# Fitting a nanobody to an acidic face of Rpo11

A surface crowded with carboxylates is awkward to bind, because covering its nonpolar patches also takes water away from nearby charges. That was the problem posed by this site on Rpo11, a subunit of DNA-directed RNA polymerase from Halorubrum lacusprofundi. Binding was never measured, and every structure and effect described here came from a structure prediction model.

Target sequence: MELRVIEKTDTELRIEIAGEDHTFMNVLKGVLLETDDVAAATYDMNPEQSGGQTEPVLTVKSESGDPLDVLAEGAESITDRTGALRDAVKAA

Starting nanobody: EVQLVESGGGVVQPGGSLRLSCAASGFAVRDRNMYWYRQAAGIERELIAAIFDGGNAAYVDSVKGRFTISRDNSENTMYLQMNSLRAEDTGLYYCATPAGEELYSRERYWGQGTLVTVSS

Predicted structure:
């Protein structure tokens, strides 16, 4: 999965996560909101109403850490857990 | 004693390619998120690419589709393959990795930088 960084400051990251649906984005938002140092997390499935971009955009605001590092922690946790479940189901 | 050493910079024509290397010591590249930053003259360093310890990659808009970040765990080295280079890609390229508690610090270990000049 390749991600597109739309905007990044010391405390805010806007990032496009292509190919994901509402379910994944909602799980990611939930994990981020449970993470210390996260001041805000939200996503938009249709970030430009007049049409050009249709991929989901996530916005993460951090309190003191780098929002890219905070996103990486959340995304890595989801990826690891999802992969392990998929492998266990296939093996059953 | 974390150290990062960039190499591979040089002078290329527009449309050309370069591959940058970031040799790491004091940690295993598979265990940390690692980043490439670029600094053009008179501008602050800006993130251009990231590789996460899970293997996913992120790119800023200006390089996505042209640059590829990767790593070789056996050589403990991160790479940046730069294709279709443009004049605006000229600058010092730094590799970096988090230096403190990732959730509570923005500190980085930095390399020394490697210069890329794209000129026609």
């Amino acid at each position: 999965m390749e991600l597109r960084v739309i905007e990044k400051t010391d405390t805010e990251l806007r990032i496009e996560i292509a190919g994901e649906d509402h379910t994944f984005m909602n799980v990611l938002k939930g994990v981020l909101l449970e993470t210390d140092d996260v001041a805000a997390a939200t996503y938009d499935m249709n970030p430009e109403q007049s049409g050009g971009q249709t991929e989901p955009v996530l916005t993460v605001k951090s309190e003191s850490g780098d929002p890219l590092d905070v996103l990486a922690e959340g995304a890595e946790s989801i990826t690891d857990r999802t992969g392990a479940l998929r492998d266990a189901v296939k093996a059953a | 004693e974390v150290q990062l050493v960039e190499s591979g910079g040089g002078v290329v024509q527009p449309g050309g390619s370069l591959r940058l290397s970031c040799a790491a010591s004091g940690f295993a590249v598979r265990d940390r998120n690692m980043y490439w930053y670029r600094q053009a003259a008179g501008i602050e360093r800006e993130l251009i690419a990231a590789i996460f310890d899970g293997g996913n990659a992120a790119y800023v808009d200006s390089v996505k589709g042209r640059f590829t970040i990767s790593r070789d765990n056996s050589e403990n080295t991160m790479y940046l393959q730069m294709n279709s280079l443009r004049a605006e890609d000229t600058g010092l390229y730094y590799c970096a990795t988090p230096a403190g508690e990732e959730l509570y610090s923005r500190e980085r270990y930095w390399g020394q930088g490697t210069l890329v000049t794209v000129s026609s």

Residues are numbered sequentially along each chain, not by an antibody scheme. In the starting model, the nanobody's CDR2 paired with the backbone of target Leu3 and Val5, its Tyr35, Leu47 and Phe52 gathered around target Leu68, and CDR3 lay across acidic loops and the adjoining helix. Each variant was compared with its parent sequence, the best design up to that point.

## 1. Glu102Ser

Glu102 in CDR3 sat close to another negative charge, target Glu73. With serine there, the design ranked slightly higher and became the parent sequence. Ser102 made no persistent contact, so the small gain probably came from relieving repulsion.

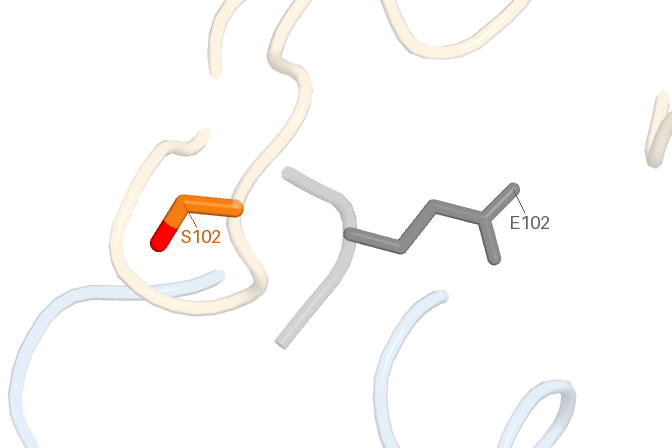
Glu102Ser, with the old binder laid onto the new pose, the old side chain gray and the new one orange; target residues, blue in other close-ups, are too distant to appear. Each close-up shows one of several predicted models, with close polar atoms joined by dashes; the discussion ignores those that don't recur across predictions.

## 2. Ser105Pro

Ser105 in CDR3 only grazed target Ser64, Gly65, Asp66 and Asp69. Proline was predicted to be very harmful and was not kept. The nanobody could no longer be placed reliably. Proline restricts the backbone and removes an amide hydrogen, so it may have disturbed the loop's shape.

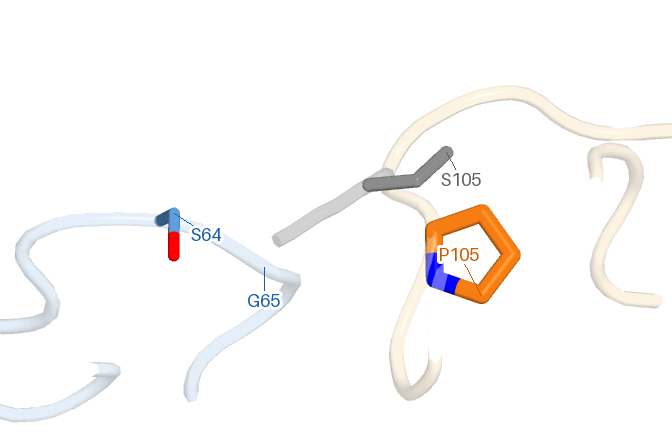
Ser105Pro beside target Ser64 and Gly65.

## 3. Tyr104Thr + Ser105His

Two CDR3 neighbors changed together: Tyr104, which rested against target Asp37, and the lightly engaged Ser105. Computed binding went down, and the parent sequence stood. Thr104 still met Asp37 and added a backbone hydrogen bond to target Ser64, while His105 remained peripheral. Binder Asn56 left target Met1, but the contacts did not clearly explain the decline or assign it to either substitution.

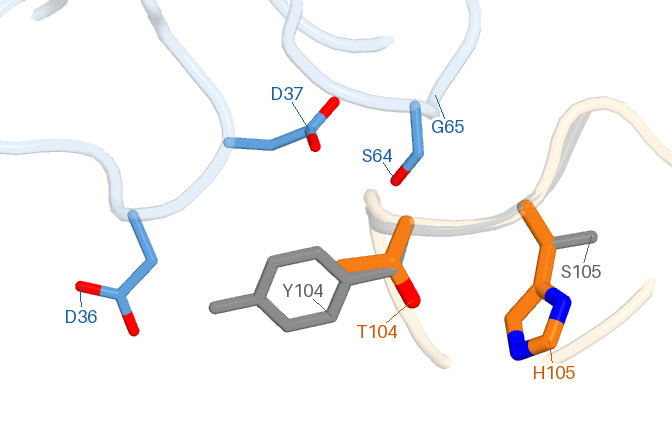
Tyr104Thr + Ser105His with target Asp36, Asp37, Ser64 and Gly65.

## 4. Asn56Glu + Leu103Ser

Asn56 in CDR2 touched target Met1, and Leu103 in CDR3 lay against target Thr35, Val70 and Glu73. The variant ranked about level with the parent sequence and was set aside. Glu56 stayed on Met1, while Ser103 exchanged the leucine's packing for a backbone hydrogen bond to target Ser64. Binder Ser102 also bonded to Glu73, so polar contacts may have offset the lost packing.

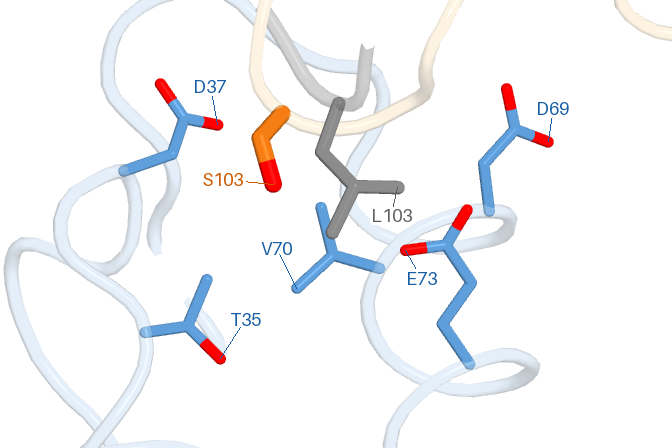
Leu103Ser with target Thr35, Asp37, Asp69, Val70 and Glu73.

## 5. Pro98Tyr + Tyr104Lys

Within CDR3, Pro98 leaned on target Asp69 and Tyr104 on target Asp37. Replacing both was computed to be unfavorable, and neither change was retained. Lys104 formed a salt bridge to Asp37 and a backbone hydrogen bond to target Gly65, but Tyr98 scarcely reached Asp69. Losing the proline's fit or rigidity may have outweighed the new charge pair, although the substitutions were not separated.

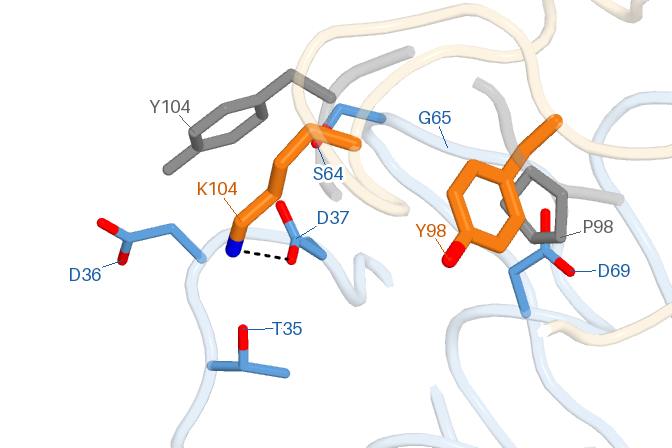
Pro98Tyr + Tyr104Lys among target Thr35, Asp36, Asp37, Ser64, Gly65 and Asp69.

## 6. Asp53Lys + Leu103Ser

Asp53 in CDR2 faced the like charge of target Glu76, while binder Leu103 covered target Thr35, Val70 and Glu73. Computed binding hardly moved, leaving the parent sequence in place. Lys53 made a salt bridge to Glu76, and Ser103 bonded backbone to backbone with target Gly65. However, binder Ala57 lost its backbone bonds to target Met1 and Leu3, which perhaps cancelled any electrostatic gain.

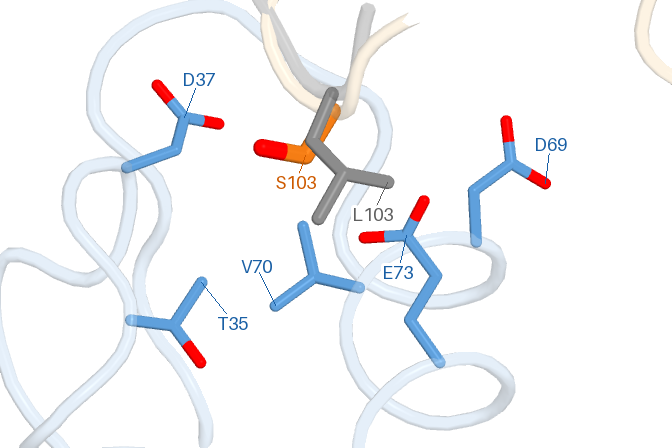
The Leu103Ser site of this pair, with target Thr35, Asp37, Asp69, Val70 and Glu73.

## 7. Leu103Ser

Here binder Leu103 was replaced alone, removing the side chain that met target Thr35, Val70 and Glu73. The substitution was predicted to be harmless, but offered no advantage and was not adopted. Binder Ser102 and Ser103 each hydrogen-bonded to Glu73, suggesting that hydroxyl groups could stand in for nonpolar packing in this setting.

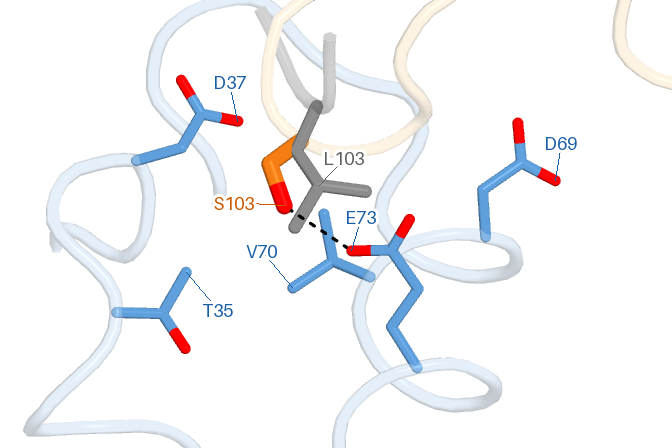
Leu103Ser alone, near target Thr35, Asp37, Asp69, Val70 and Glu73.

## 8. Ala57Tyr + Arg108Lys

Ala57 in CDR2 paired through its backbone with target Met1 and Leu3. Arg108 in CDR3 lay against target Asp66 and formed salt bridges with it and Asp69. The double substitution was computed to be roughly neutral, and the parent sequence stayed. Tyr57 kept the pairing and added contact with target Glu2, while Lys108 kept the salt bridges without the packing. A gain at one site could have masked a loss at the other.

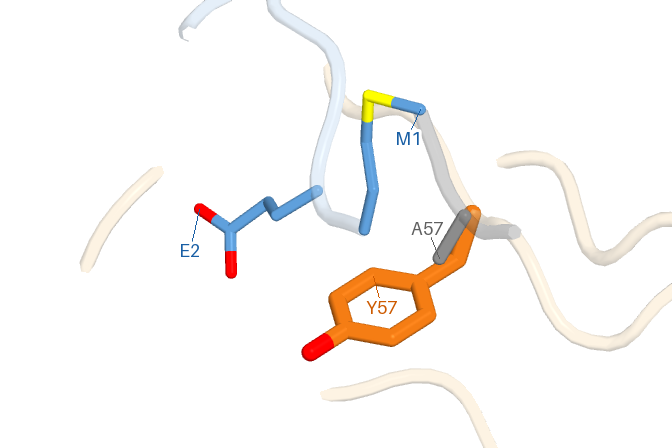
Ala57Tyr next to target Met1 and Glu2.

## 9. Pro98Lys + Arg108Lys

Lysines replaced binder Pro98, which touched target Asp69, and binder Arg108, which bridged target Asp66 and Asp69. This variant ranked lower and was dropped. Lys98 still touched Asp69 and Lys108 held the salt bridges, but the nanobody lost contacts with target Met1 and Lys8. Those distant losses suggested that it had shifted on the site.

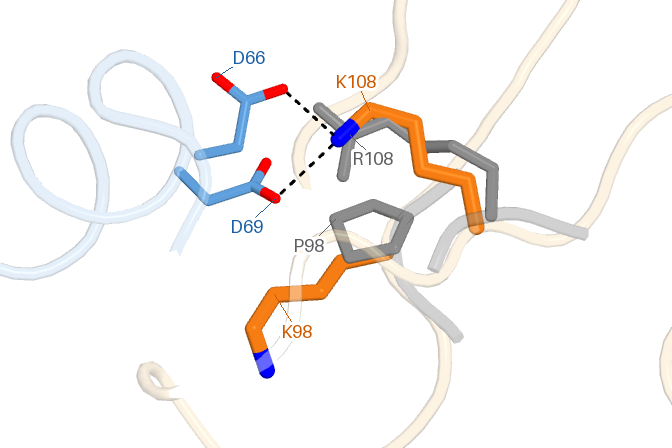
Pro98Lys + Arg108Lys with target Asp66 and Asp69.

## 10. Ala50Ser + Arg108Lys

Ala50 in CDR2 only brushed target Leu68, whereas binder Arg108 was paired with target Asp66 and Asp69. Computed binding fell sharply, and the variant was discarded. No dependable arrangement of the complex emerged, so the contacts could not show which substitution was responsible.

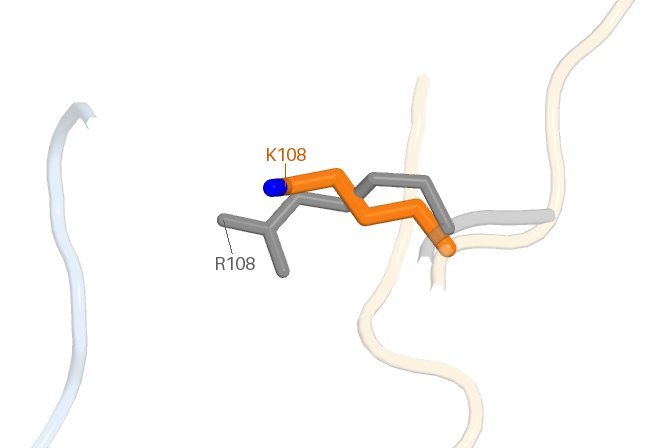
Arg108Lys, with the old binder laid onto the new pose and no target residue near enough to draw.

## 11. Tyr59Asn + Tyr104Thr

Tyr59 in CDR2 lay on target Glu2 and paired with the backbone of target Leu3 and Val5; binder Tyr104 touched target Asp37. The ranking was essentially unchanged, so the parent sequence was retained. Asn59 kept only the bond to Val5, and binder Ala57 lost its strand pairing. New backbone bonds, from binder Asp61 to Val5 and from Thr104 to target Ser64, may have compensated.

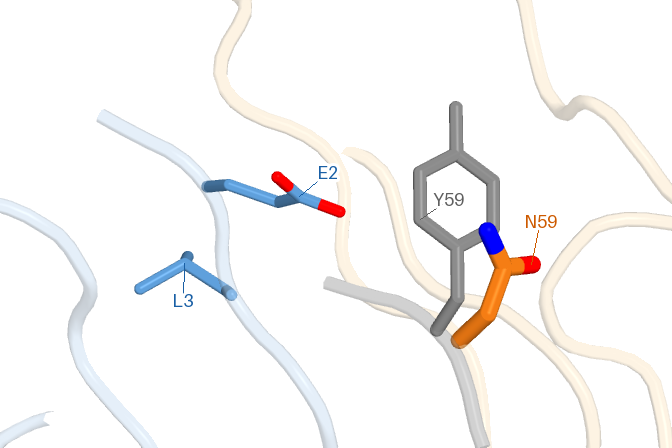
Tyr59Asn alongside target Glu2 and Leu3.

## 12. Arg108Lys

Binder Arg108, the partner of target Asp66 and Asp69, was now changed on its own. The variant ranked far lower and was not kept. Its binding geometry was too uncertain to interpret. Arginine's broad guanidinium group plausibly spanned these carboxylates better than lysine's amine could. Lysine had been tolerated alongside Ala57Tyr, however, so the penalty depended on the rest of the sequence.

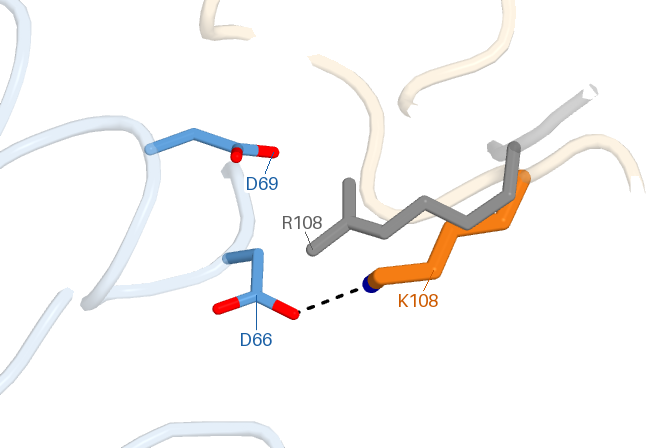
Arg108Lys with target Asp66 and Asp69.

## 13. Ala58Leu + Tyr104His

Ala58 in CDR2 touched target Leu3, and Tyr104 in CDR3 rested on target Asp37. Computed binding went up, and both substitutions entered the parent sequence. Leu58 reached target Val5 as well as Leu3. His104 lay against target Asp36 and Asp37 and hydrogen-bonded to them, while its backbone bonded to target Ser64. Fuller nonpolar packing and a better polar match could each have contributed, since neither substitution was tested alone.

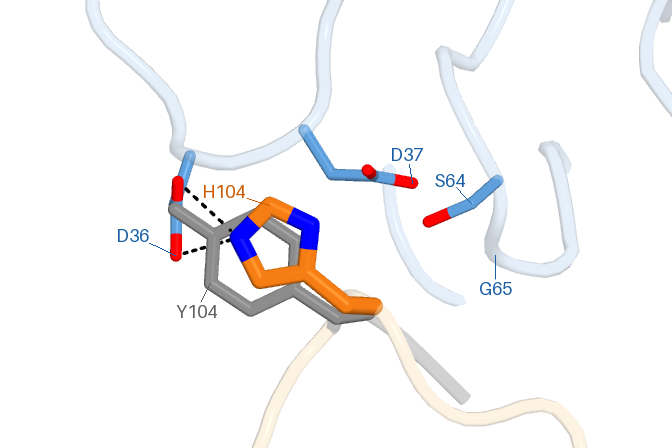
Tyr104His with target Asp36, Asp37, Ser64 and Gly65.

## 14. Ala57Leu + Leu103Ser

In the new parent sequence, binder Leu103 contacted target Asp36, Asp69 and Glu73, and binder Ala57 still paired with target Met1 and Leu3. Changing both was predicted to be neither helpful nor harmful, and they were not carried forward. Leu57 preserved the backbone bonds and reached target Glu2, while Ser103 kept only Asp36, to which it hydrogen-bonded. Added packing on the strand may have balanced a loss in CDR3.

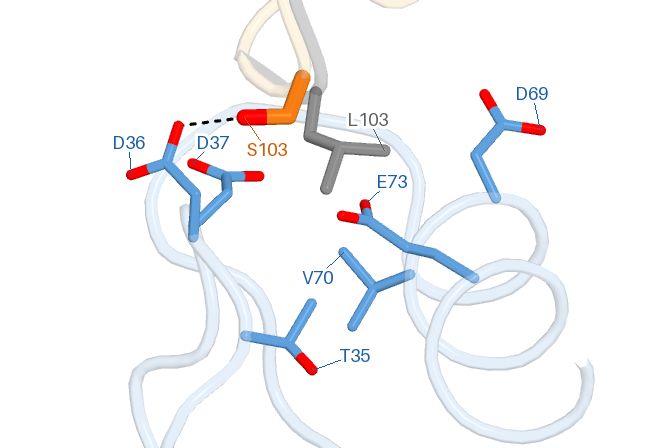
Leu103Ser amid target Thr35, Asp36, Asp37, Asp69, Val70 and Glu73.

## 15. Leu103Ser

Binder Leu103, lying against target Asp36, Asp69 and Glu73, was again replaced alone. This time serine was computed to be unfavorable, and leucine stayed. Ser103 bonded to Asp36, but binder His104 lost its hold on that residue, and binder Phe52 left target Leu71. Serine may have competed with histidine for the carboxylate, which would fit its being harmless in the earlier parent sequence with Tyr104.

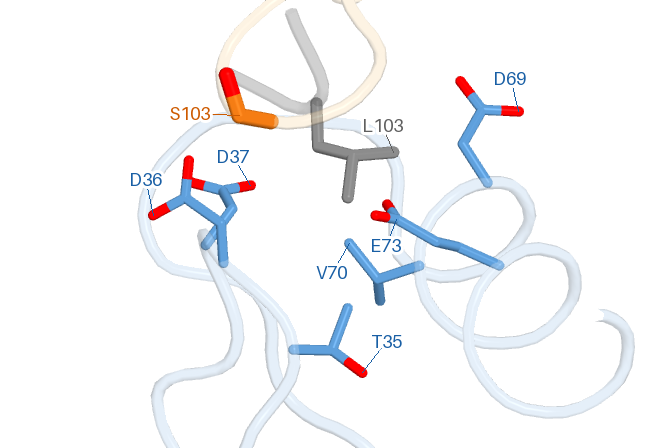
The single Leu103Ser substitution with target Thr35, Asp36, Asp37, Asp69, Val70 and Glu73.

## 16. Asp53Arg + Gly54Val

In CDR2, Asp53 pressed against the similarly charged target Glu76, and Gly54 had no lasting contact. The pair was predicted to be helpful and was kept. Arg53 formed a salt bridge with Glu76, Val54 settled against target Ala75, Glu76 and Thr79, and binder Phe52 extended to Ala75. Charge reversal and added packing probably shared the work, but they were not separated, and the earlier variant with a Lys53 salt bridge had brought no net gain.

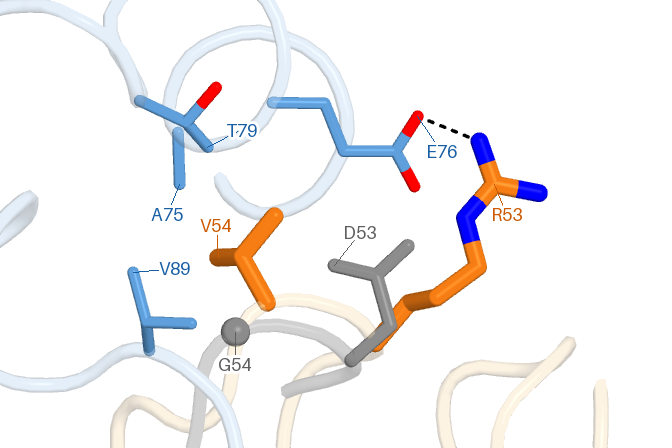
Asp53Arg + Gly54Val with target Ala75, Glu76, Thr79 and Val89.

## The resulting design

The best design was variant 16, carrying Asp53Arg + Gly54Val + Ala58Leu + Glu102Ser + Tyr104His. It ranked far higher than the starting nanobody, and its interface was predicted with confidence.

Final sequence: EVQLVESGGGVVQPGGSLRLSCAASGFAVRDRNMYWYRQAAGIERELIAAIFRVGNALYVDSVKGRFTISRDNSENTMYLQMNSLRAEDTGLYYCATPAGESLHSRERYWGQGTLVTVSS

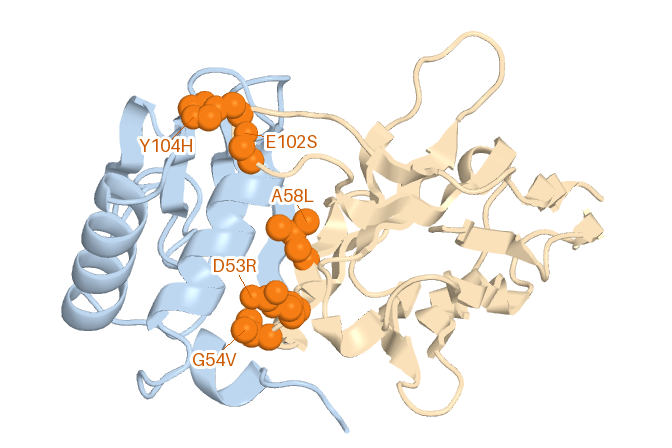
The whole final complex, with the target pale blue, the binder pale orange and side chains that differ from the start as orange spheres.

## What this target wants from a binder

The predictions favored a nonpolar center with complementary charges around it. Binder Tyr35, Leu47, Phe52 and Leu58 surrounded target Leu68, and Val54 extended the packing along the helix. Binder positions 57 and 59 paired with the target strand through their backbones, and other side chains were tolerated there in double variants.

Around that center, the favored design met acids with cations or hydrogen-bond donors: binder Arg53 faced target Glu76, Lys64 faced Glu2, His104 faced Asp36 and Asp37, and Arg108 faced Asp66 and Asp69. Binder Asp61 supplied the opposite charge for target Arg4. A neutral residue was slightly preferred to glutamate at binder position 102, and leucine to serine at 103 once Leu58 and His104 were present.

The predictions argued against leaving acids beside target Glu73 or Glu76, placing proline at binder position 105, or treating lysine as equivalent to Arg108. Both variants that replaced binder Pro98 also ranked lower, though each carried a second substitution. Added positive charge was not sufficient: the favored variant with a new salt bridge also gained packing beside it.